# Side-chain replacements in a minibinder against a RES domain-containing protein

The target is a RES domain-containing protein from Pseudomonadota, and the sequence used here may be a single domain of it.

Target sequence: MSMGAGRVQDMVRRGLGRAAMALGEPCDAFRPDGARAPVTAANRFLRLPASFAPPGEGYARPPAYGQALWWGIFDAAYTRPGDYLRRGDGAVWFIASQEPLLPVLCVRAERVVDLLRPAGAVQPGLNSYGGVVLAAAETLLAGWPASVLAGGGGGGGGGGGMRDAGLPGEAPAGSWVVLLPAVAGVALRRGDLMTDDLGRTGVVASAELSAPGWRLVVKQAAP

Starting minibinder, 64 residues: MSPAEEREKVLRLLAEVIATGDADIARELASILRNSEDPRVRGFYPDWREYLEMIIEADEAARQ

Modelled complex:
């Protein structure tokens, strides 16, 4: 039949590391420490060869994470979920899970976000005085690479996902799905504010924590 | 197919065969690894030959 499960696990782990060494490219690994910018020189703990590829059509990926998921090909002996990897061209991923018989499951983090908590009770939605609310808000996370994708099936520009916006786990049109790792001591919630590196703002409409990390639905703010 | 495109394809197929256990992917990957003109790609095959053969043989047994 097959090799024993332990032997297969060891072969896959070593084989992925050797494949990354032979065919991949140098990456830096960063372990977040606190609420500030996790991908900085102070947080770098490893340099390793790695490669990243989007999953093929045969993989039944979790519907909530969709097109943000990538396979990471590298030796995961020293990494863990919540670590960030940066490739030489500046592309960034965070590790969502490390399962023994799978490539490393990663999230492509194309944006940089801040998360803030407004002073006092703030209803979901951004008031017309949004800038003032942000100025009074407590910073929860600053400078975090994240996946920020348009709602409605992740296809913002294509329009095809609008019919799916009403399903459980689906994000409505006019919103973003934001993916972040779990952060020790930080509990995100509805009513938190998000800004990104493009100057956009939004209000967290829902916040779910699971094994891969945080999944936020963020309503886009009016200027 | 350029050498860079082949290397990218090899890594993608490797991730996919591990993730899915798909025997057609295993056959394609094994063929590329055995036959590539790139010595780095061919040198890679011994690390994965037994694994890929396991998948392919299980599929052939199931078809009988």
């Amino acid at each position: 039949m097959s090799m024993g499960a332990g032997r297969v696990q060891d072969m896959v782990r070593r084989g992925l590391g050797r494949a990354a060494m032979a065919l991949g490219e140098p990456c830096d690994a960063f372990r977040p420490d606190g609420a500030r910018a996790p991908v900085t020189a102070a947080n770098r703990f490893l340099r390793l060869p790695a490669s990243f590829a989007p999953p093929g059509e045969g993989y039944a990926r979790p519907p909530a994470y969709g097109q943000a998921l990538w396979w990471g090909i590298f030796d995961a002996a020293y990494t863990r979920p919540g670590d960030y990897l940066r490739r030489g061209d500046g592309a960034v991923w965070f590790i969502a899970s490390q399962e023994p018989l799978l490539p490393v499951l990663c999230v492509r983090a194309e944006r940089v976000v801040d998360l803030l908590r407004p002073a006092g009770a703030v209803q979901p939605g951004l008031n017309s005085y949004g800038g003032v609310v942000l100025a009074a808000a407590e910073t929860l996370l600053a400078g975090w690479p994240a996946s920020v994708l348009a709602g409605g099936g992740g296809g913002g520009g294509g329009g095809g996902g609008m019919r799916d916006a009403g399903l459980p786990g689906e994000a409505p049109a006019g919103s973003w799905v934001v993916l972040l790792p779990a952060v020790a001591g930080v509990a995100l919630r509805r009513g938190d504010l998000m800004t990104d590196d493009l100057g956009r703002t939004g209000v967290v409409a829902s916040a779910e924590l699971s094994a891969p990390g945080w999944r936020l639905v963020v309503k886009q703010a009016a200027p | 197919m350029s050498p860079a495109e082949e290397r990218e394809k090899v890594l993608r197929l490797l991730a996919e065969v591990i993730a899915t256990g798909d025997a057609d992917i295993a056959r394609e990957l094994a063929s590329i690894l055995r036959n590539s003109e790139d010595p780095r790609v061919r040198g890679f095959y011994p690390d994965w030959r037994e694994y890929l053969e396991m998948i392919i043989e299980a599929d052939e047994a199931a078809r009988q």

The site is largely hydrophobic. One side is a helical stretch of the target running from R7 to L23, which presents V8, M11, V12, G15, L16, A19 and A22 along with the charged R7 and R18. The other side consists of the strand residues S51, W71 and I73 and the loops P54–G56 and L101–P103.

The binder meets this surface with helices 1 and 3. Helix 1 reaches across the target's helix, strands and loops, while helix 3 follows the target's helical stretch. All structures and outcomes here are computed by structure prediction, and none is measured in an experiment. Each variant is compared with the working design, the best sequence up to that point.

## Variant 1: I18->V

With I18->V in binder helix 1, predicted binding is stronger. The isoleucine lies against target V12, L16, L102 and P103, where the helix meets a loop. Valine gives up L16 and keeps the rest. Nearby, binder A19 gains contact with target P103, and binder E16 eases away from target G56. Removing a methylene probably lets the helix sit more comfortably against the loop. V18 enters the working design.

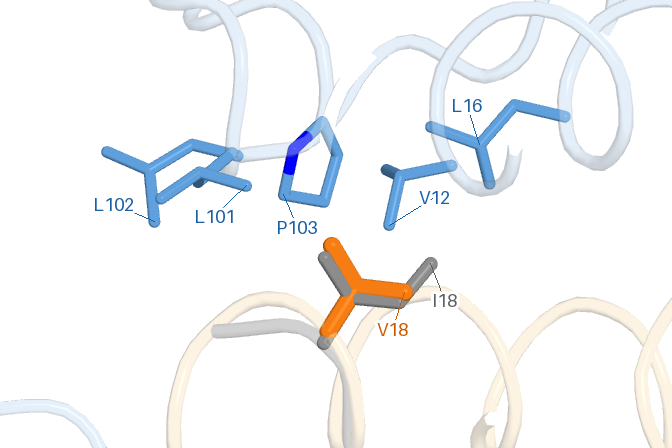
Binder I18->V, with the old side chain in gray, the new one in orange, and target V12, L16, L101, L102 and P103 in blue. Throughout, dashed lines are the polar contacts of just the one model drawn; the description keeps to bonds found in a majority of the models.

## Variant 2: R40->K

R40->K, in binder helix 3, leaves predicted binding about the same. Arginine donates a hydrogen bond to the backbone of target A22, whereas lysine only grazes A22 and L23. Binder E16 also regains its packing against target G56. The arginine's hydrogen bond appears to contribute little, and the working design stays as it is.

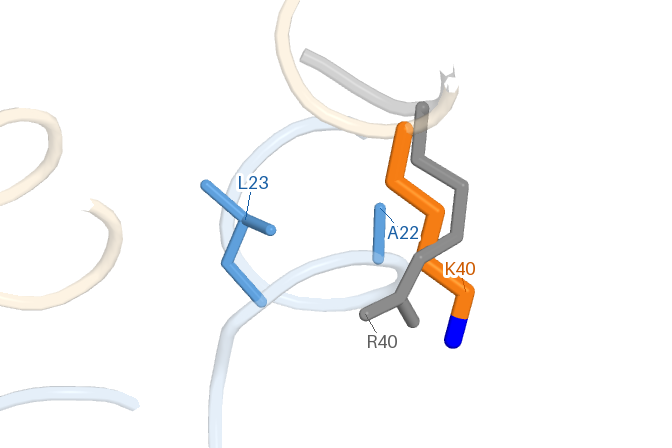
Binder R40->K beside target A22 and L23.

## Variant 3: V18->P

V18->P makes no appreciable difference to the modelled interaction. Proline holds on to target V12 and P103 but loses L102. The contacts of helix 1 shift around it: binder A15 trades target I73 for P103, binder L14 leaves target L16, and binder E16 meets target W71 and hydrogen-bonds to it. Proline often strains a helix, but its compact nonpolar ring seems acceptable this near the helix end. Valine is retained.

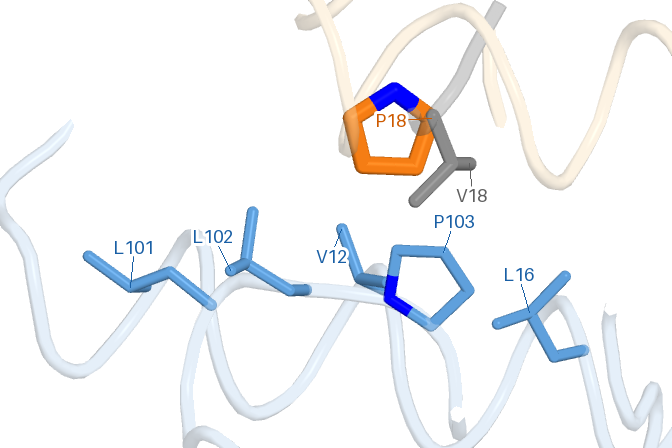
Binder V18->P among target V12, L16 and L101–P103.

## Variant 4: G21->R

G21->R, in the binder loop after helix 1, is predicted to boost binding. Glycine has no consistent contact with the target, while arginine brushes target V8 and L101, and binder E16 settles back against target G56. The long side chain may cover a little hydrophobic surface or alter the loop's conformation, but such light contacts do not fully explain the gain. R21 is carried forward with V18.

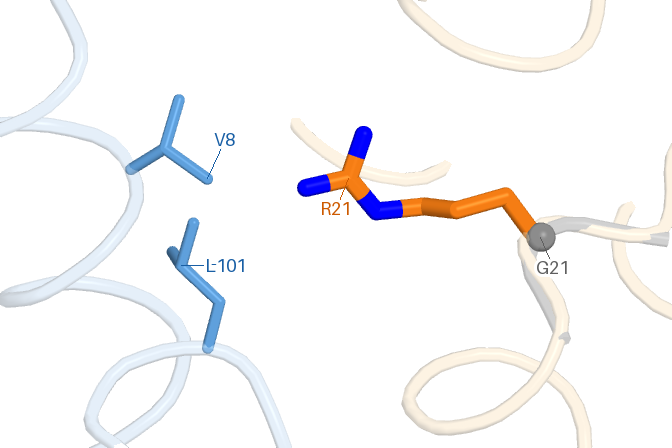
Binder G21->R near target V8 and L101.

## Variant 5: R40->K

R40->K, now in the design carrying R21, is computed to be neutral. In this background the arginine makes only glancing contact with target A22, and lysine does the same. One long cation replaces another with little at stake, so R40 remains.

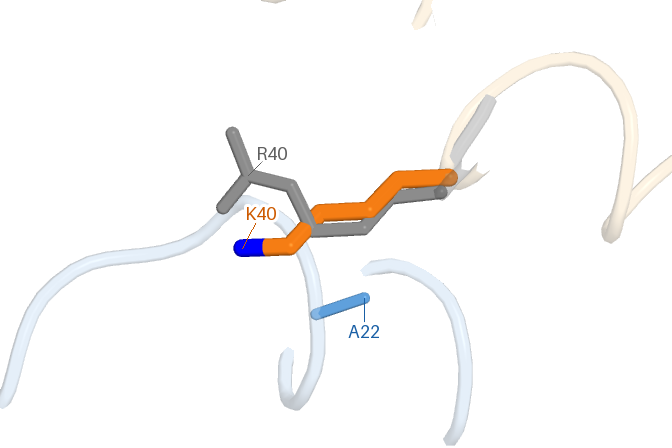
Binder R40->K next to target A22.

## Variant 6: W48->Y

The replacement W48->Y in helix 3 is predicted to diminish binding. Tryptophan rests on target G15 and L16, where the glycine leaves room for a broad ring to approach the helix. Tyrosine keeps G15 and hydrogen-bonds to the L16 backbone, but no longer packs against that leucine. Binder F44 also loses target A22. The new polar bond apparently cannot make up for the indole's larger surface, and W48 is kept.

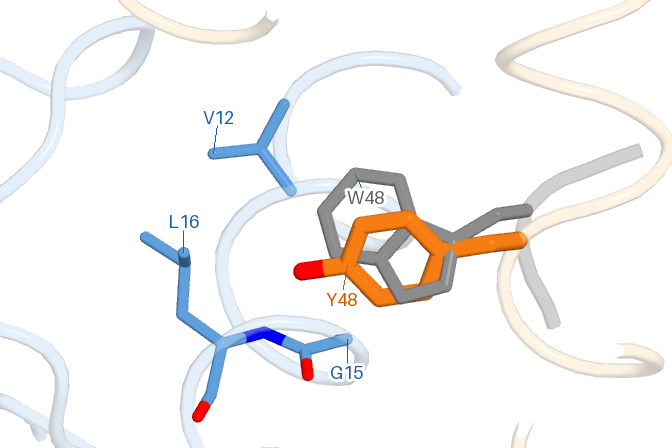
Binder W48->Y with target V12, G15 and L16.

## Variant 7: E16->H

After E16->H in helix 1, predicted binding is essentially unchanged. Glutamate touches target G56 and hydrogen-bonds to its backbone. Histidine preserves both interactions, adds a hydrogen bond to the backbone of target P54 and leans on P55. The extra contacts bring no clear benefit, perhaps because bonds to this loop compete with water. The working design keeps E16.

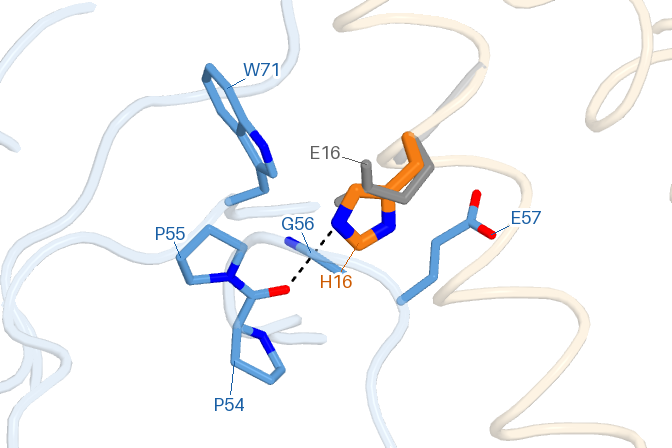
Binder E16->H alongside the target's P54–E57 loop and W71.

## Variant 8: E50->R

The charge reversal E50->R in helix 3 leaves the modelled interaction about as strong as before. Glutamate forms a salt bridge with target R7 and contacts target M3 and M11, while arginine retains only M3. That suggests the salt bridge is worth little, as is common for ion pairs open to solvent. The replacement is not adopted.

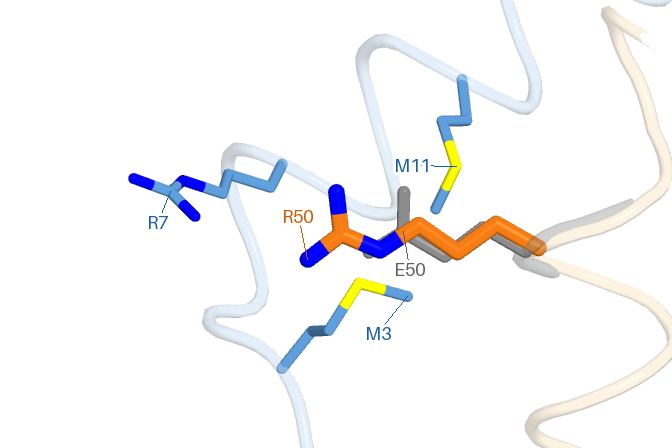
Binder E50->R with target M3, R7 and M11.

## Variant 9: V18->Y

The V18->Y variant is expected to be a weaker binder. Tyrosine keeps valine's partners, target V12, L102 and P103, and also reaches L101 and hydrogen-bonds to its backbone. Elsewhere, binder R12 and W48 gain target A53 and V12 respectively, while binder E16 and E50 lose their packing with target G56 and M11. Changes this widespread suggest that the binder has to shift to accommodate the ring. V18 stays.

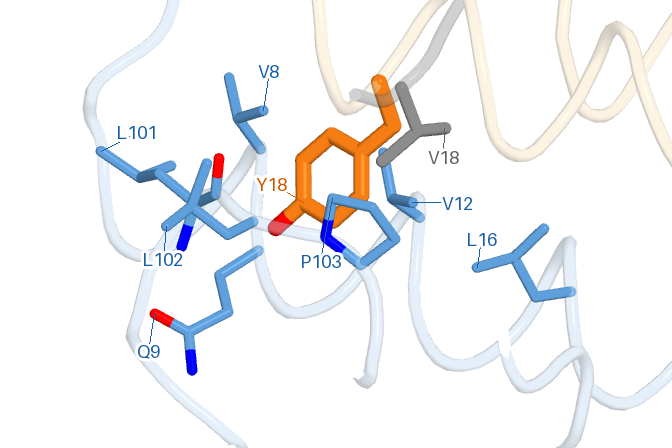
Binder V18->Y amid target V8, V12, L16 and L101–P103.

## Variant 10: A15->Y

With A15->Y in helix 1, the modelled interaction gets much weaker. The alanine methyl sits against target W71 and I73 on the strands. Tyrosine touches both and extends to target A53 and P103, but binder E16 loses its hydrogen bond and packing with target G56. A new hydrogen bond from binder W48 to the target G15 backbone does not compensate. The ring is probably too bulky for a place where the two proteins approach closely, and alanine is retained.

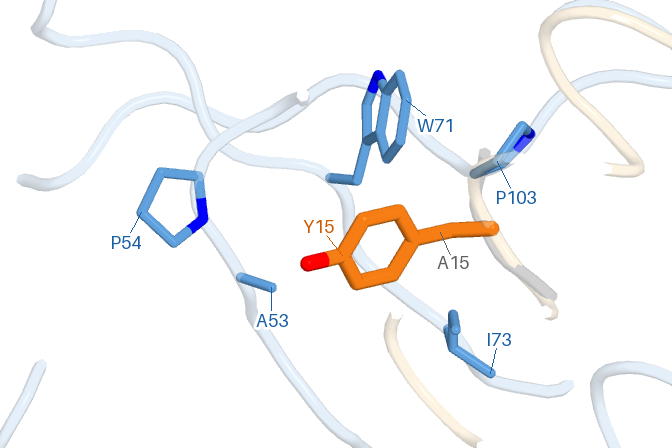
Binder A15->Y facing target A53, P54, W71, I73 and P103.

## Variant 11: M54->V

M54->V in helix 3 has little effect on predicted binding. Methionine reaches target M3 and V8, whereas the shorter valine only skims target M1, and binder E50 loses target M11. Packing near the target's N-terminus seems dispensable here, possibly because that end is mobile. M54 remains in the working design.

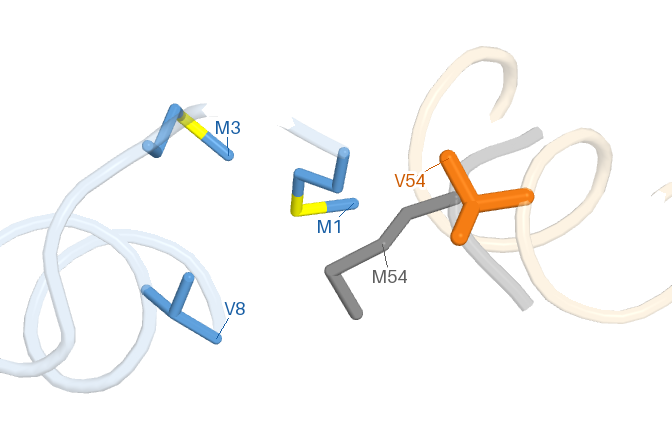
Binder M54->V near target M1, M3 and V8.

## Variant 12: A19->L

A19->L, toward the end of helix 1, is computed to be neither favorable nor unfavorable. Alanine contacts target W71 and P103; leucine keeps W71 and exchanges P103 for Y59. Binder W48 gains a hydrogen bond to the target G15 backbone, while binder A15 loses target I73 and binder E16 lets go of target G56. The gains and losses plausibly cancel, and the binder keeps A19.

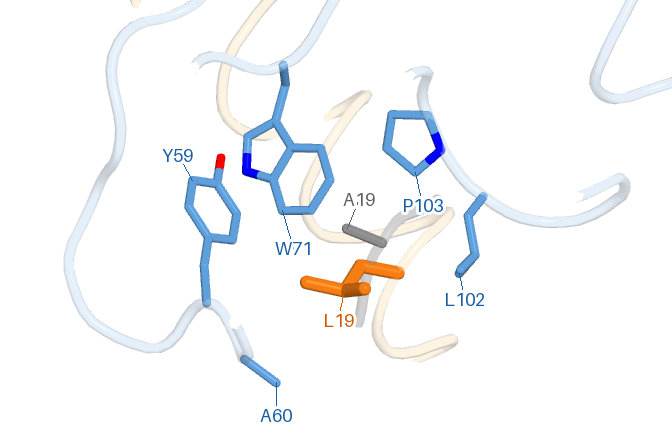
Binder A19->L with target Y59, A60, W71, L102 and P103.

## Variant 13: A4->P

With A4->P, predicted binding holds steady. Neither residue makes a lasting contact with the target, and the position lies at the start of helix 1, where proline is usually easy to accommodate. The working design is unchanged.

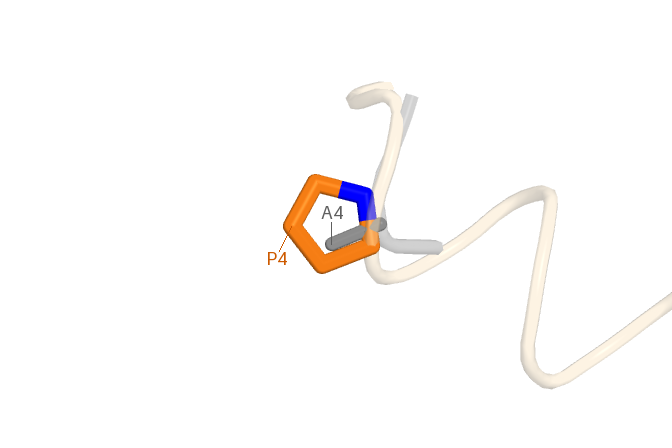
Binder A4->P, with no target residue close enough to be shown.

## Variant 14: A15->K

A15->K is computed to be strongly unfavorable. Alanine fits against target W71 and I73, but the lysine variant cannot be placed reliably on the target, so it offers no contacts to interpret. Taken with the tyrosine result, the likely problem is lack of room, compounded here by putting a charge against nonpolar side chains. A15 is kept.

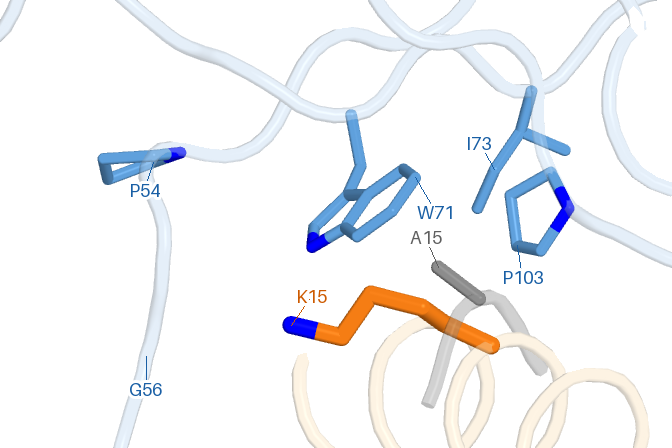
Binder A15->K with target P54, G56, W71, I73 and P103.

## Variant 15: V18->W

V18->W makes predicted binding much weaker. Tryptophan retains target V12, L102 and P103, adds V8 and L101, and hydrogen-bonds to the L102 backbone. Binder W48 gains target V12, and binder E50 loses target M11. As with tyrosine, a larger side chain touches more of the target yet fares worse, which points to crowding between the target's helix and loop. Valine stays in place.

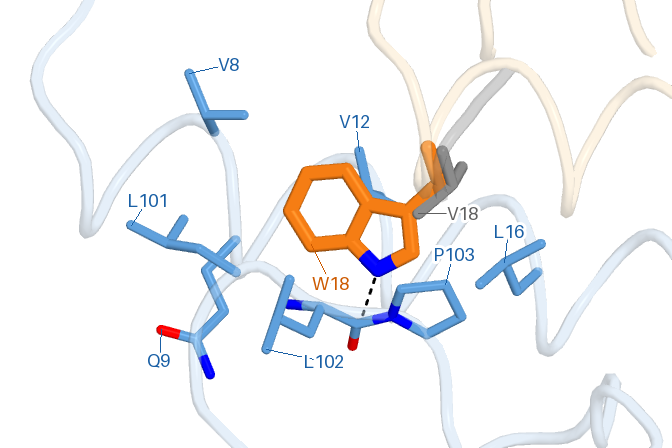
Binder V18->W among target V8, V12, L16 and L101–P103.

## Variant 16: R12->A

The R12->A variant is expected to bind about as well as the working design. This helix 1 position makes only marginal contact with target A53, whether it holds arginine or alanine. Neither the length nor the charge seems to matter much to the interface, and R12 is left as it is.

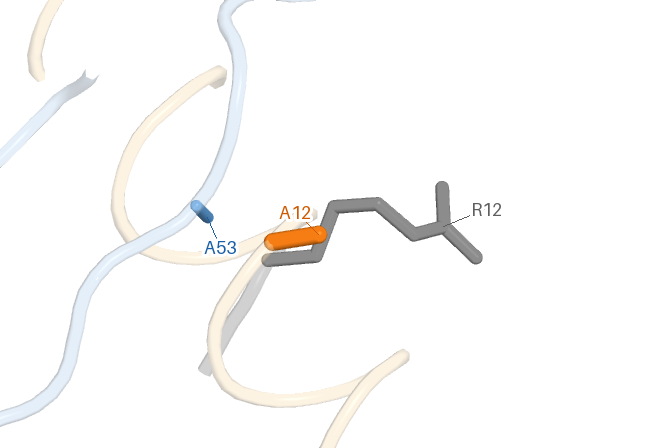
Binder R12->A beside target A53.

## Variant 17: E50->A

E50->A leaves the strength of the modelled interaction roughly where it is. Alanine still touches target M11 but loses M3 and the salt bridge to target R7. Negative, positive and neutral side chains all perform alike at this position, which supports the idea that the ion pair is optional. E50 is retained.

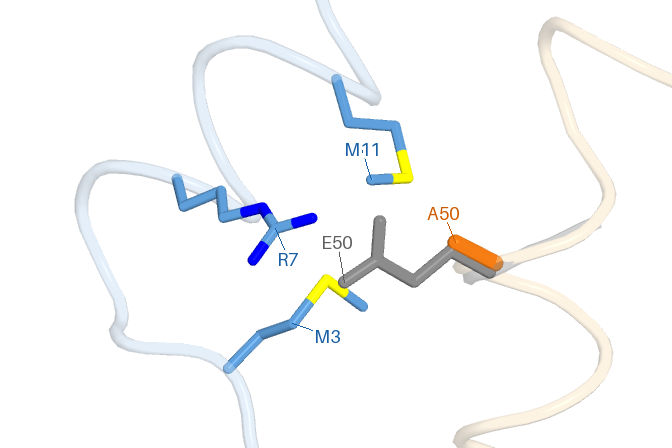
Binder E50->A near target M3, R7 and M11.

## Variant 18: F44->L

With F44->L in helix 3, the modelled interaction gets stronger. Phenylalanine lies over target A19, A22 and L23, and leucine keeps A19 and L23. One helical turn along, binder W48 gains a hydrogen bond to the target G15 backbone, while binder E16 loses its packing against target G56. The smaller aliphatic side chain may let the helices fit together better. The hydrogen bond alone is an uncertain explanation, since it also appears in variants that bring no improvement. L44 joins the working design.

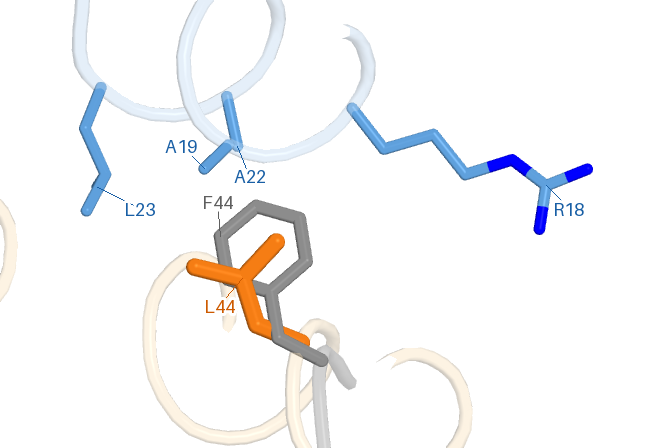
Binder F44->L against target R18, A19, A22 and L23.

## The final design: I18->V, G21->R and F44->L

The best design of the series combines I18->V, G21->R and F44->L. Its predicted binding is far stronger than that of the starting design, and its interface is modelled with confidence.

Final sequence: MSPAEEREKVLRLLAEVVATRDADIARELASILRNSEDPRVRGLYPDWREYLEMIIEADEAARQ

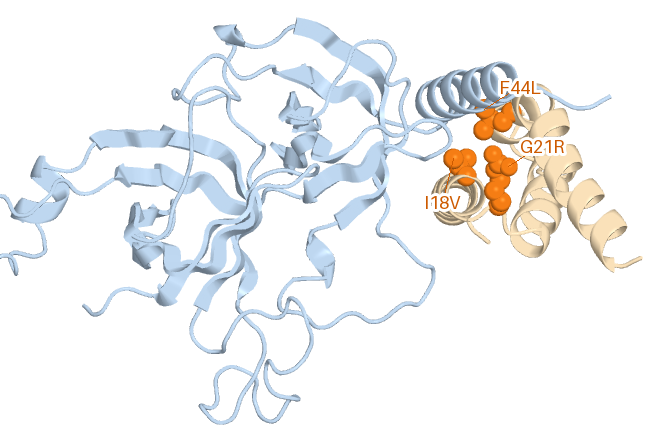
The whole final complex, with the target in pale blue, the binder in pale orange, and the side chains from I18->V, G21->R and F44->L as orange spheres.

## What this target wants from a binder

The predictions favor compact nonpolar side chains where helix 1 approaches the target closely. Binder position 15 suits alanine against target W71 and I73. Position 18 suits valine against target V12, L102 and P103, with proline comparable and isoleucine less favorable. In the following loop, arginine is preferred to glycine at position 21, although the reason is unclear.

On helix 3, the predictions favor a broad tryptophan ring at position 48 over target G15 and L16, and leucine at position 44 against target A19 and L23. The modelled interface also includes binder R7, V10, L11 and V41 around target L23, binder D47 paired with target R18, and binder Y51 against target V8, M11 and V12. No variant tests those supporting residues, so their preferences remain open. Binder positions 4, 12, 16, 19, 40, 50 and 54 tolerate the replacements tried.

The predictions argue against tyrosine or lysine at binder position 15, large aromatic rings at 18, and tyrosine in place of W48. At this site, matching a side chain's size to the available space appears to matter more for predicted binding than adding contacts or hydrogen bonds.